Shaping a nanobody against a Methanocella DUF4258 protein

A tyrosine at the very end of the target chain marks one edge of the binding site. The rest is mostly strand, mixing aliphatic and charged side chains, with a histidine supplied by a helix. The target is a DUF4258 domain-containing protein from Methanocella, possibly just one domain of it, and the binder is a nanobody (VHH).

Target sequence: MADFHRYPIKLSGHAAERLGERFKLYDEDEIRHYIKNAEVVDPFGKEGSIGILQCRFGDRKLRFVCKISEKVLVVITVEEY

Starting nanobody: QVQLQESGGGLVQAGGSLRLSCAASGYTGIIYTMGWYRQAPGKEREFVAAIRIVGRTKYADSVKGRFTISRDNAKNTVYLQMNSLKPEDTAVYYCAARLLDNGDIKYWGQGTQVTVSS

A model of the two together, with the target as the first chain:
Amino acid sequence: MADFHRYPIKLSGHAAERLGERFKLYDEDEIRHYIKNAEVVDPFGKEGSIGILQCRFGDRKLRFVCKISEKVLVVITVEEY
Amino acid sequence: QVQLQESGGGLVQAGGSLRLSCAASGYTGIIYTMGWYRQAPGKEREFVAAIRIVGRTKYADSVKGRFTISRDNAKNTVYLQMNSLKPEDTAVYYCAARLLDNGDIKYWGQGTQVTVSS
């Protein structure tokens, strides 16, 4: 299990835009809080492979499509599940 | 450029089952949506099922409850489990992929024949 909780979190421009436009989440510290407390629903494999994290957002579920690259958790996009 | 290769088609008796697979190759980025369409002789290609990278699925009404789509993100492979097959399911089944989160571009496989005999 990758220890992504210690990695800095980088939002892609696309992910940040989608979080703001669709979910009204603009505060990066709040976003990082959701990500750090998210459950792993598709584990990260080797360097650069995709993992999927899920959190609750009110009565909705958000899934973050992420990868770990050079000890950074890169959030590529987010979708409601 | 992504290439899609279907497998698992064949001849099966009504009520039987088949499992289709589609593996994507030649692309190292993200495939946001993978899915299946089908085309029977003399008919237009119709949607069957799709699955997003996050796991959300969509099915045509005609296959709900009988077909199950799944994907393995590590292998860039999508599966269609087809149960309770009917002669009306006879068609060429095409794998489809969308490489953009919100783009309209689809890539297609060459198709695999599914024939359901009564």

All structures and effects here come from computational prediction, with nothing measured in a laboratory. Residues are numbered sequentially along each chain, without an antibody numbering scheme. Each step makes substitutions in the template, the best nanobody so far, and is judged against it.

Step 1 changes Arg56 to Tyr in CDR2. The arginine lies against target Tyr81 and hydrogen bonds to its backbone. The variant ranks lower. It cannot be placed confidently on the target, perhaps because a rigid ring cannot reproduce the arginine's reach to that backbone.

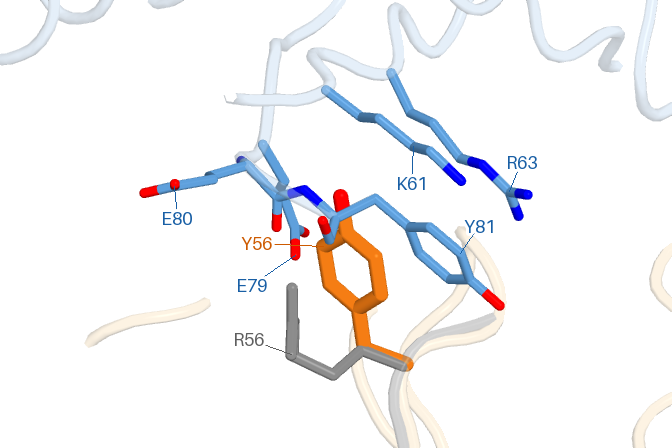
Arg56 to Tyr overlaid on the template pose, with the old side chain gray, the new one orange and target residues, including Glu80 and Tyr81, blue. In every panel, a dashed line is a polar contact in that particular model; the description keeps to bonds found in a majority of the models.

Step 2 combines Arg52 to Ile with Val54 to Phe. Arg52 forms a salt bridge with target Glu79, while Val54 touches target Arg63 and Glu79 and makes a backbone hydrogen bond to Arg63. The predicted effect is negative, and no reliable pose emerges. Either lost charge or added bulk could be responsible.

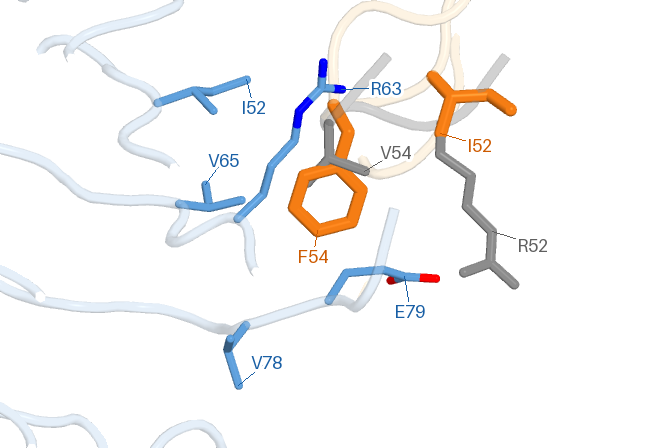
Arg52 to Ile and Val54 to Phe, near target Arg63, Val65 and Glu79.

In step 3, Ile53 to Tyr accompanies Gly55 to Thr. The isoleucine rests on target Val65, and the glycine grazes target Arg63 and Tyr81. The pair is predicted to diminish binding. The pose is uncertain; tyrosine may fit the aliphatic surface poorly, but threonine could also contribute.

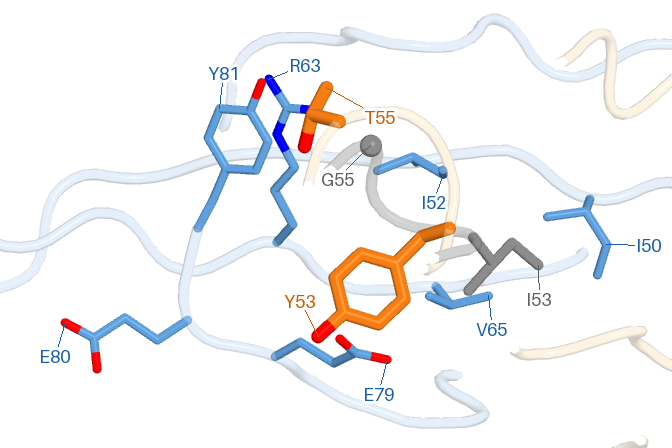
Ile53 to Tyr and Gly55 to Thr on the template pose, near target Arg63, Val65 and Tyr81.

Step 4 makes Tyr32 to Phe in CDR1, against target Thr77, and Arg56 to Ser, against target Tyr81. This combination is predicted to be deleterious and gives no dependable pose. Serine is probably too short to replace arginine, although the missing tyrosine hydroxyl may matter too.

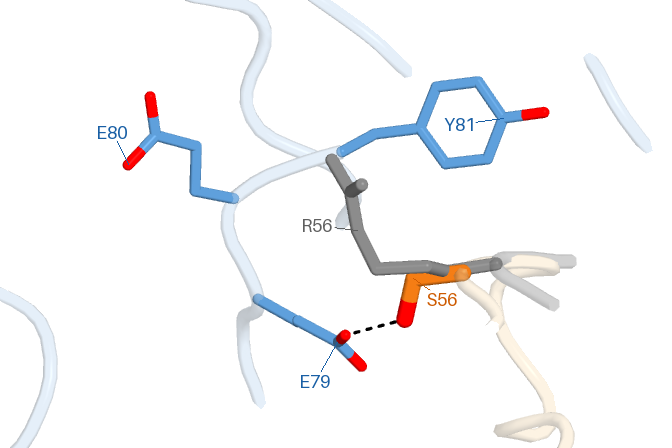
Arg56 to Ser, near target Glu79, Glu80 and Tyr81.

Step 5 changes Gly55 to Trp, putting the largest side chain where the binder only brushes target Arg63 and Tyr81. The substitution is predicted to destabilize the complex. No clear placement results, which suggests that the fused rings are hard to accommodate.

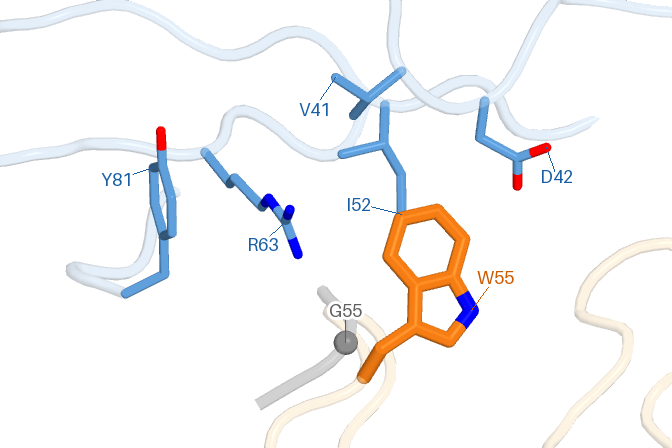
Gly55 to Trp, near target Val41, Asp42 and Arg63.

Step 6, Tyr32 to Asp, removes the ring lying on target Thr77. It is predicted to be neutral and is not kept. The aspartate sits near the like charge of target Glu79, and binder Asp101 loses its salt bridge to target Arg18. Binder Leu100 now meets Thr77, which may compensate.

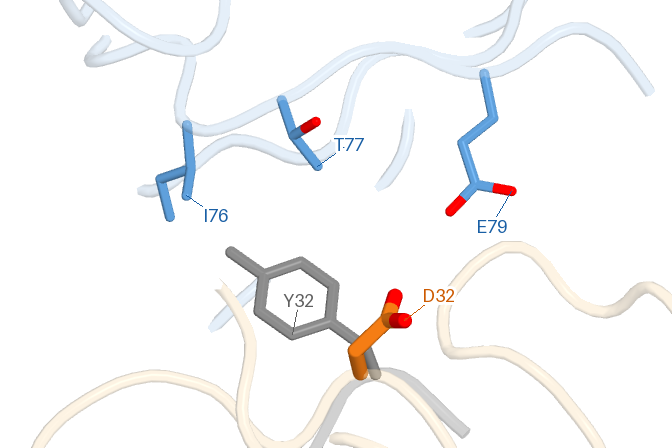
Tyr32 to Asp, near target Ile76, Thr77 and Glu79.

Step 7 pairs Gly55 to Val, at the lightly touching CDR2 position, with Asp101 to Gln in CDR3. Asp101 hydrogen bonds to target His14 and Thr77, leans on the histidine and pairs with Arg18. The variant ranks lower, with its pose unresolved. Glutamine lacks the charge for a salt bridge, and branched valine may strain the loop; the effects cannot be separated.

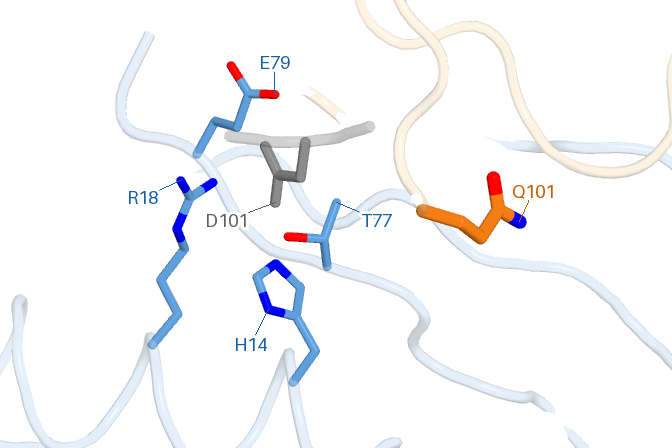
Asp101 to Gln on the template pose, near target His14, Arg18 and Thr77.

Step 8 makes Arg52 to Asp and Val54 to Ile, at the positions facing target Glu79 and Arg63. Binding is predicted to diminish. There is no trustworthy pose to inspect, but replacing the partner of Glu79 with an acid plausibly turns attraction into repulsion.

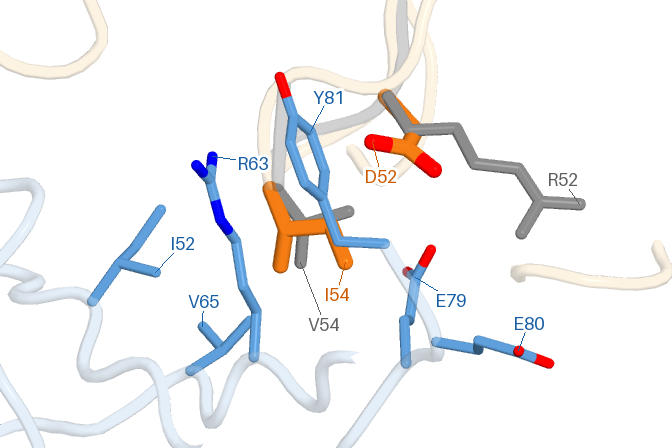
Arg52 to Asp and Val54 to Ile on the template pose, near target Arg63 and Glu79.

Step 9 changes Leu99 to Gly and Ile105 to Val, both in CDR3 and neither in steady contact with the target. The predicted effect is negative, and the binder's placement becomes uncertain. Contacts do not explain this, though the larger side chains may support the loop's shape.

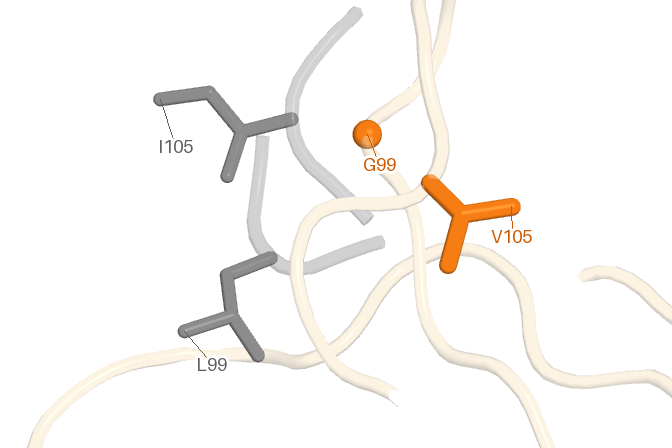
Leu99 to Gly and Ile105 to Val on the template pose, with no target residue close enough to draw.

Step 10, Asp101 to Glu, lengthens the acid that engages target His14, Thr77 and Arg18. The variant ranks about level, so the starting nanobody remains the template. Glutamate keeps the hydrogen bonds and salt bridge, which probably explains the tolerance, although it no longer packs against His14.

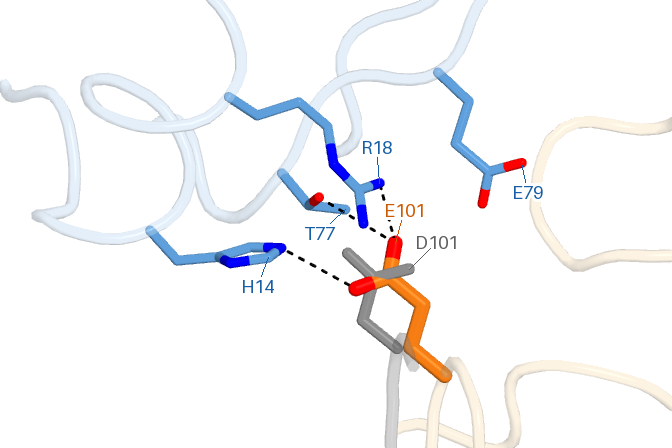
Asp101 to Glu, near target His14, Arg18 and Thr77.

Step 11 changes Gly55 to Phe, again where the binder skims target Arg63 and Tyr81. This is predicted to boost binding greatly, and the variant becomes the template. The ring settles against target Val41 and Asp42. Elsewhere, binder Tyr32 gains contact with target Glu79, and Asp101 loses its bridge to target Arg18. A single flat ring seems to cover surface that glycine leaves bare, without the bulk of tryptophan.

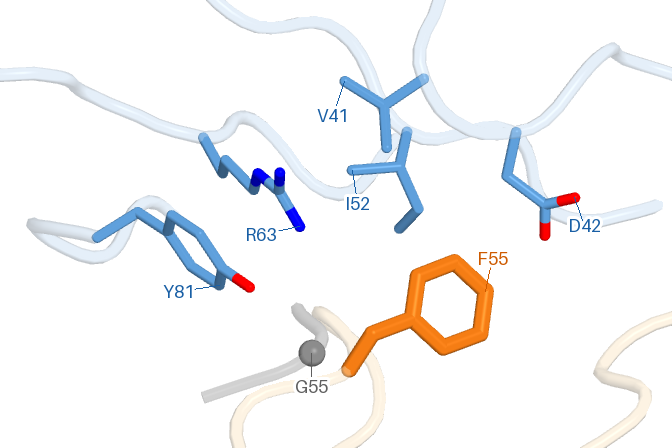
Gly55 to Phe, near target Val41, Asp42 and Ile52.

Step 12 combines Ile53 to Thr with Phe55 to Tyr. In this template Ile53 touches target Ile50 and Val65, while Phe55 covers Val41 and Asp42. The variant ranks far lower and has no reliable pose. A smaller, polar residue at 53 may weaken hydrophobic packing, but this step alone cannot clear the tyrosine.

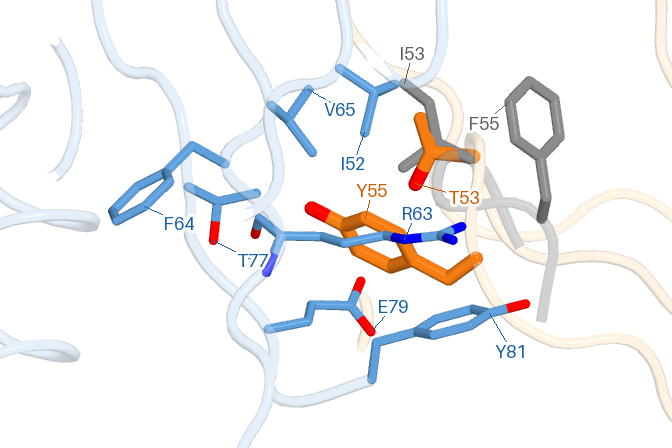
Ile53 to Thr and Phe55 to Tyr on the template pose, near target Ile52, Arg63 and Val65.

Step 13 repeats Asp101 to Glu, now in a template where the aspartate has no steady target contact. The substitution is predicted to be beneficial and is carried forward. Glutamate hydrogen bonds to target His14 and Thr77, packs against Thr77 and bridges to Arg18, despite the nearby charge of Glu79. Its extra methylene apparently recovers partners that aspartate could still reach in step 10. A neutral substitution can thus become useful once the template changes.

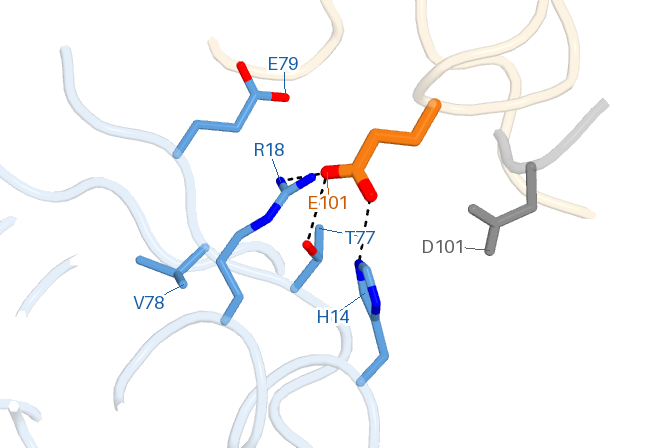
Asp101 to Glu with the old binder laid onto the new pose, near target His14, Arg18 and Thr77.

Step 14, Phe55 to Ile, exchanges the ring on target Val41 and Asp42 for a branched aliphatic group. It is predicted to destabilize the complex severely, and no convincing pose is found. Hydrophobicity alone appears insufficient here; the ring's shape and reach probably matter.

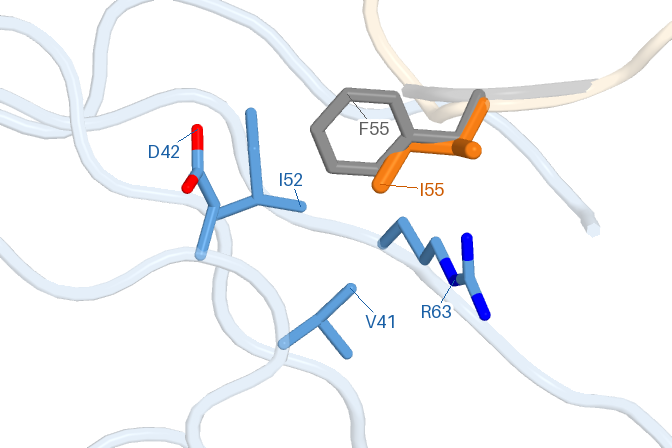
Phe55 to Ile on the template pose, near target Val41, Asp42 and Ile52.

Step 15 makes Tyr32 to Leu and Arg98 to Glu. By now Tyr32 only grazes target Ile76, Thr77 and Glu79, and Arg98 in CDR3 has no lasting target contact. The predicted effect is positive, and both substitutions join the template. Leu32 just brushes Glu79 and Glu98 finds no steady partner, so contacts do not explain the gain, and neither change can be credited alone.

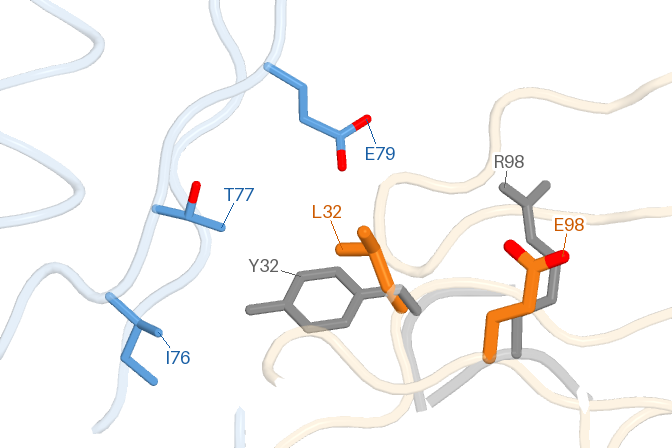
Tyr32 to Leu and Arg98 to Glu, with target Ile76, Thr77 and Glu79.

Step 16 tests Val54 to Ile alone, against target Arg63 and Glu79. The change is predicted to be neutral, and valine stays. Isoleucine preserves the packing and backbone hydrogen bond and also reaches target Tyr81. This tolerance points to Asp52 as the likelier problem in step 8, although the template differed then.

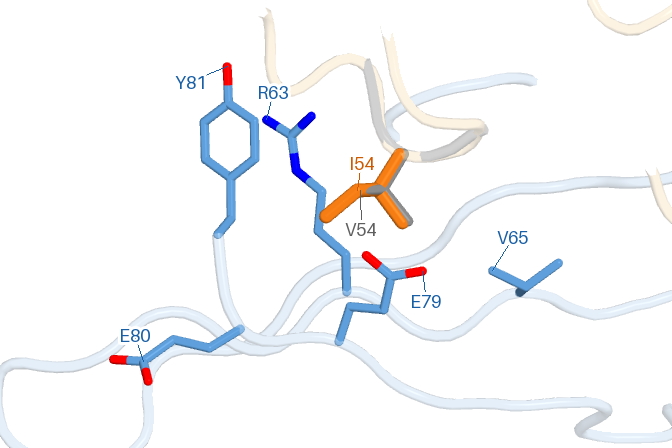
Val54 to Ile, near target Arg63, Glu79 and Tyr81.

Step 17, Phe55 to Tyr, adds a hydroxyl to the ring on target Val41 and Asp42. The ranking hardly moves, and phenylalanine is retained. Tyrosine packs similarly and hydrogen bonds to Asp42, but binder Arg56 loses its bond to the backbone of target Tyr81, perhaps an even trade. Thr53 now looks the more probable cause of the drop in step 12.

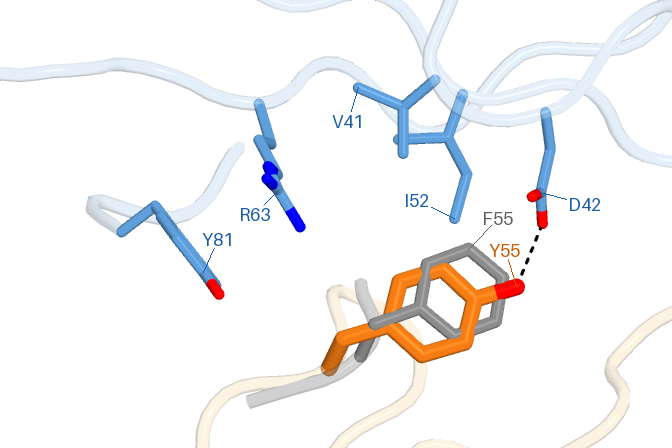
Phe55 to Tyr, near target Val41, Asp42 and Tyr81.

Step 18 pairs Leu32 to Thr with Leu100 to Val. Leu32 lightly touches target Glu79, and Leu100 skims target His14 and Ile76. The variant ranks lower. Thr32 has no steady contact, while Val100 packs against His14. These contacts offer no clear explanation, though side chains branched close to the backbone might alter either loop.

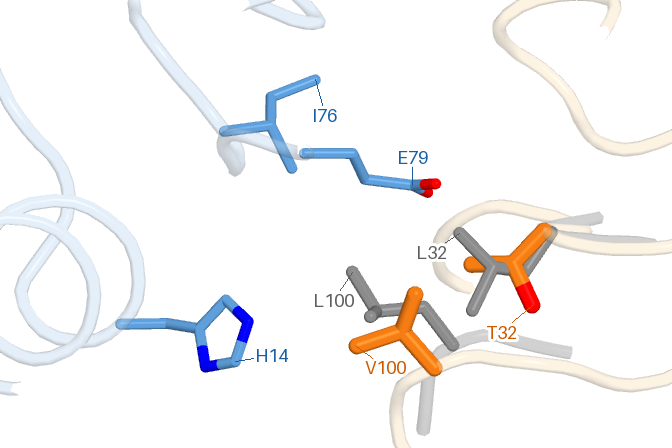
Leu32 to Thr and Leu100 to Val, near target His14, Ile76 and Glu79.

Step 19 changes Arg52 to Ser, at the salt bridge with target Glu79, and returns Glu98 to Arg, at a position without steady contact. The pair is predicted to be strongly deleterious. Ser52 finds no partner, and hydrogen bonds from binder Arg56 to target Tyr81 and from binder Asn73 to target Asp42 also disappear. The salt bridge may hold this whole face in register, though the reversal at 98 could share the blame.

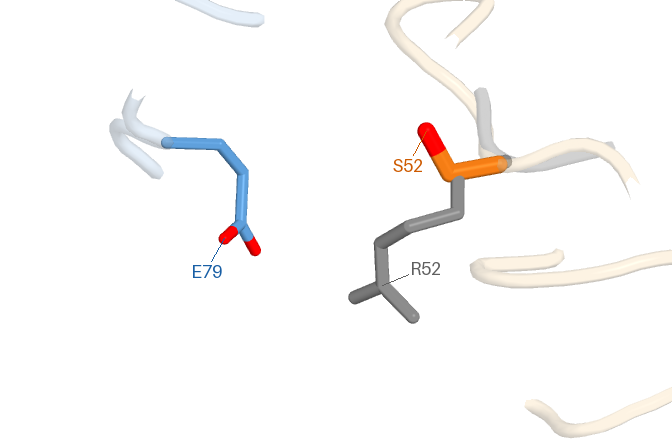
Arg52 to Ser, near target Glu79.

The best design is the template from step 15, which carries Tyr32 to Leu, Gly55 to Phe, Arg98 to Glu and Asp101 to Glu. It ranks far higher than the start, and its interface is predicted with moderate confidence.

Final nanobody: QVQLQESGGGLVQAGGSLRLSCAASGYTGIILTMGWYRQAPGKEREFVAAIRIVFRTKYADSVKGRFTISRDNAKNTVYLQMNSLKPEDTAVYYCAAELLENGDIKYWGQGTQVTVSS

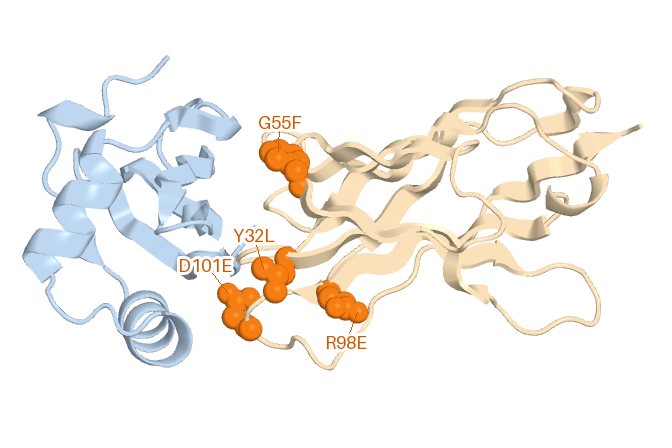
The final complex, with the target pale blue, the binder pale orange and the side chains that differ from the start as orange spheres.

For this target, the predictions favor an interface carried by CDR2. The clearest preference is a single aromatic ring, Phe or Tyr, at binder position 55 against target Val41 and Asp42. Around it they favor Arg52 opposite target Glu79, an aliphatic residue at 53 on target Val65, Val or Ile at 54 beside target Arg63, and Arg56 on target Tyr81. The evidence for 52 and 53 comes only from paired substitutions. Binder Ile30 on target Ile50 and Ile76, and framework Asn73 on target Asp42, complete the modelled interface but were never varied.

With Phe55 present, the predictions also prefer Glu to Asp at 101, although its contacts around target His14 and Arg18 are not steady in the final model. Leu32 and Glu98 are favored as a pair. The substitutions to avoid, as predicted, are Trp or Ile at 55 and Tyr at 56, along with combinations that remove the positive charge at 52, make 53 polar or shorten the CDR3 leucines.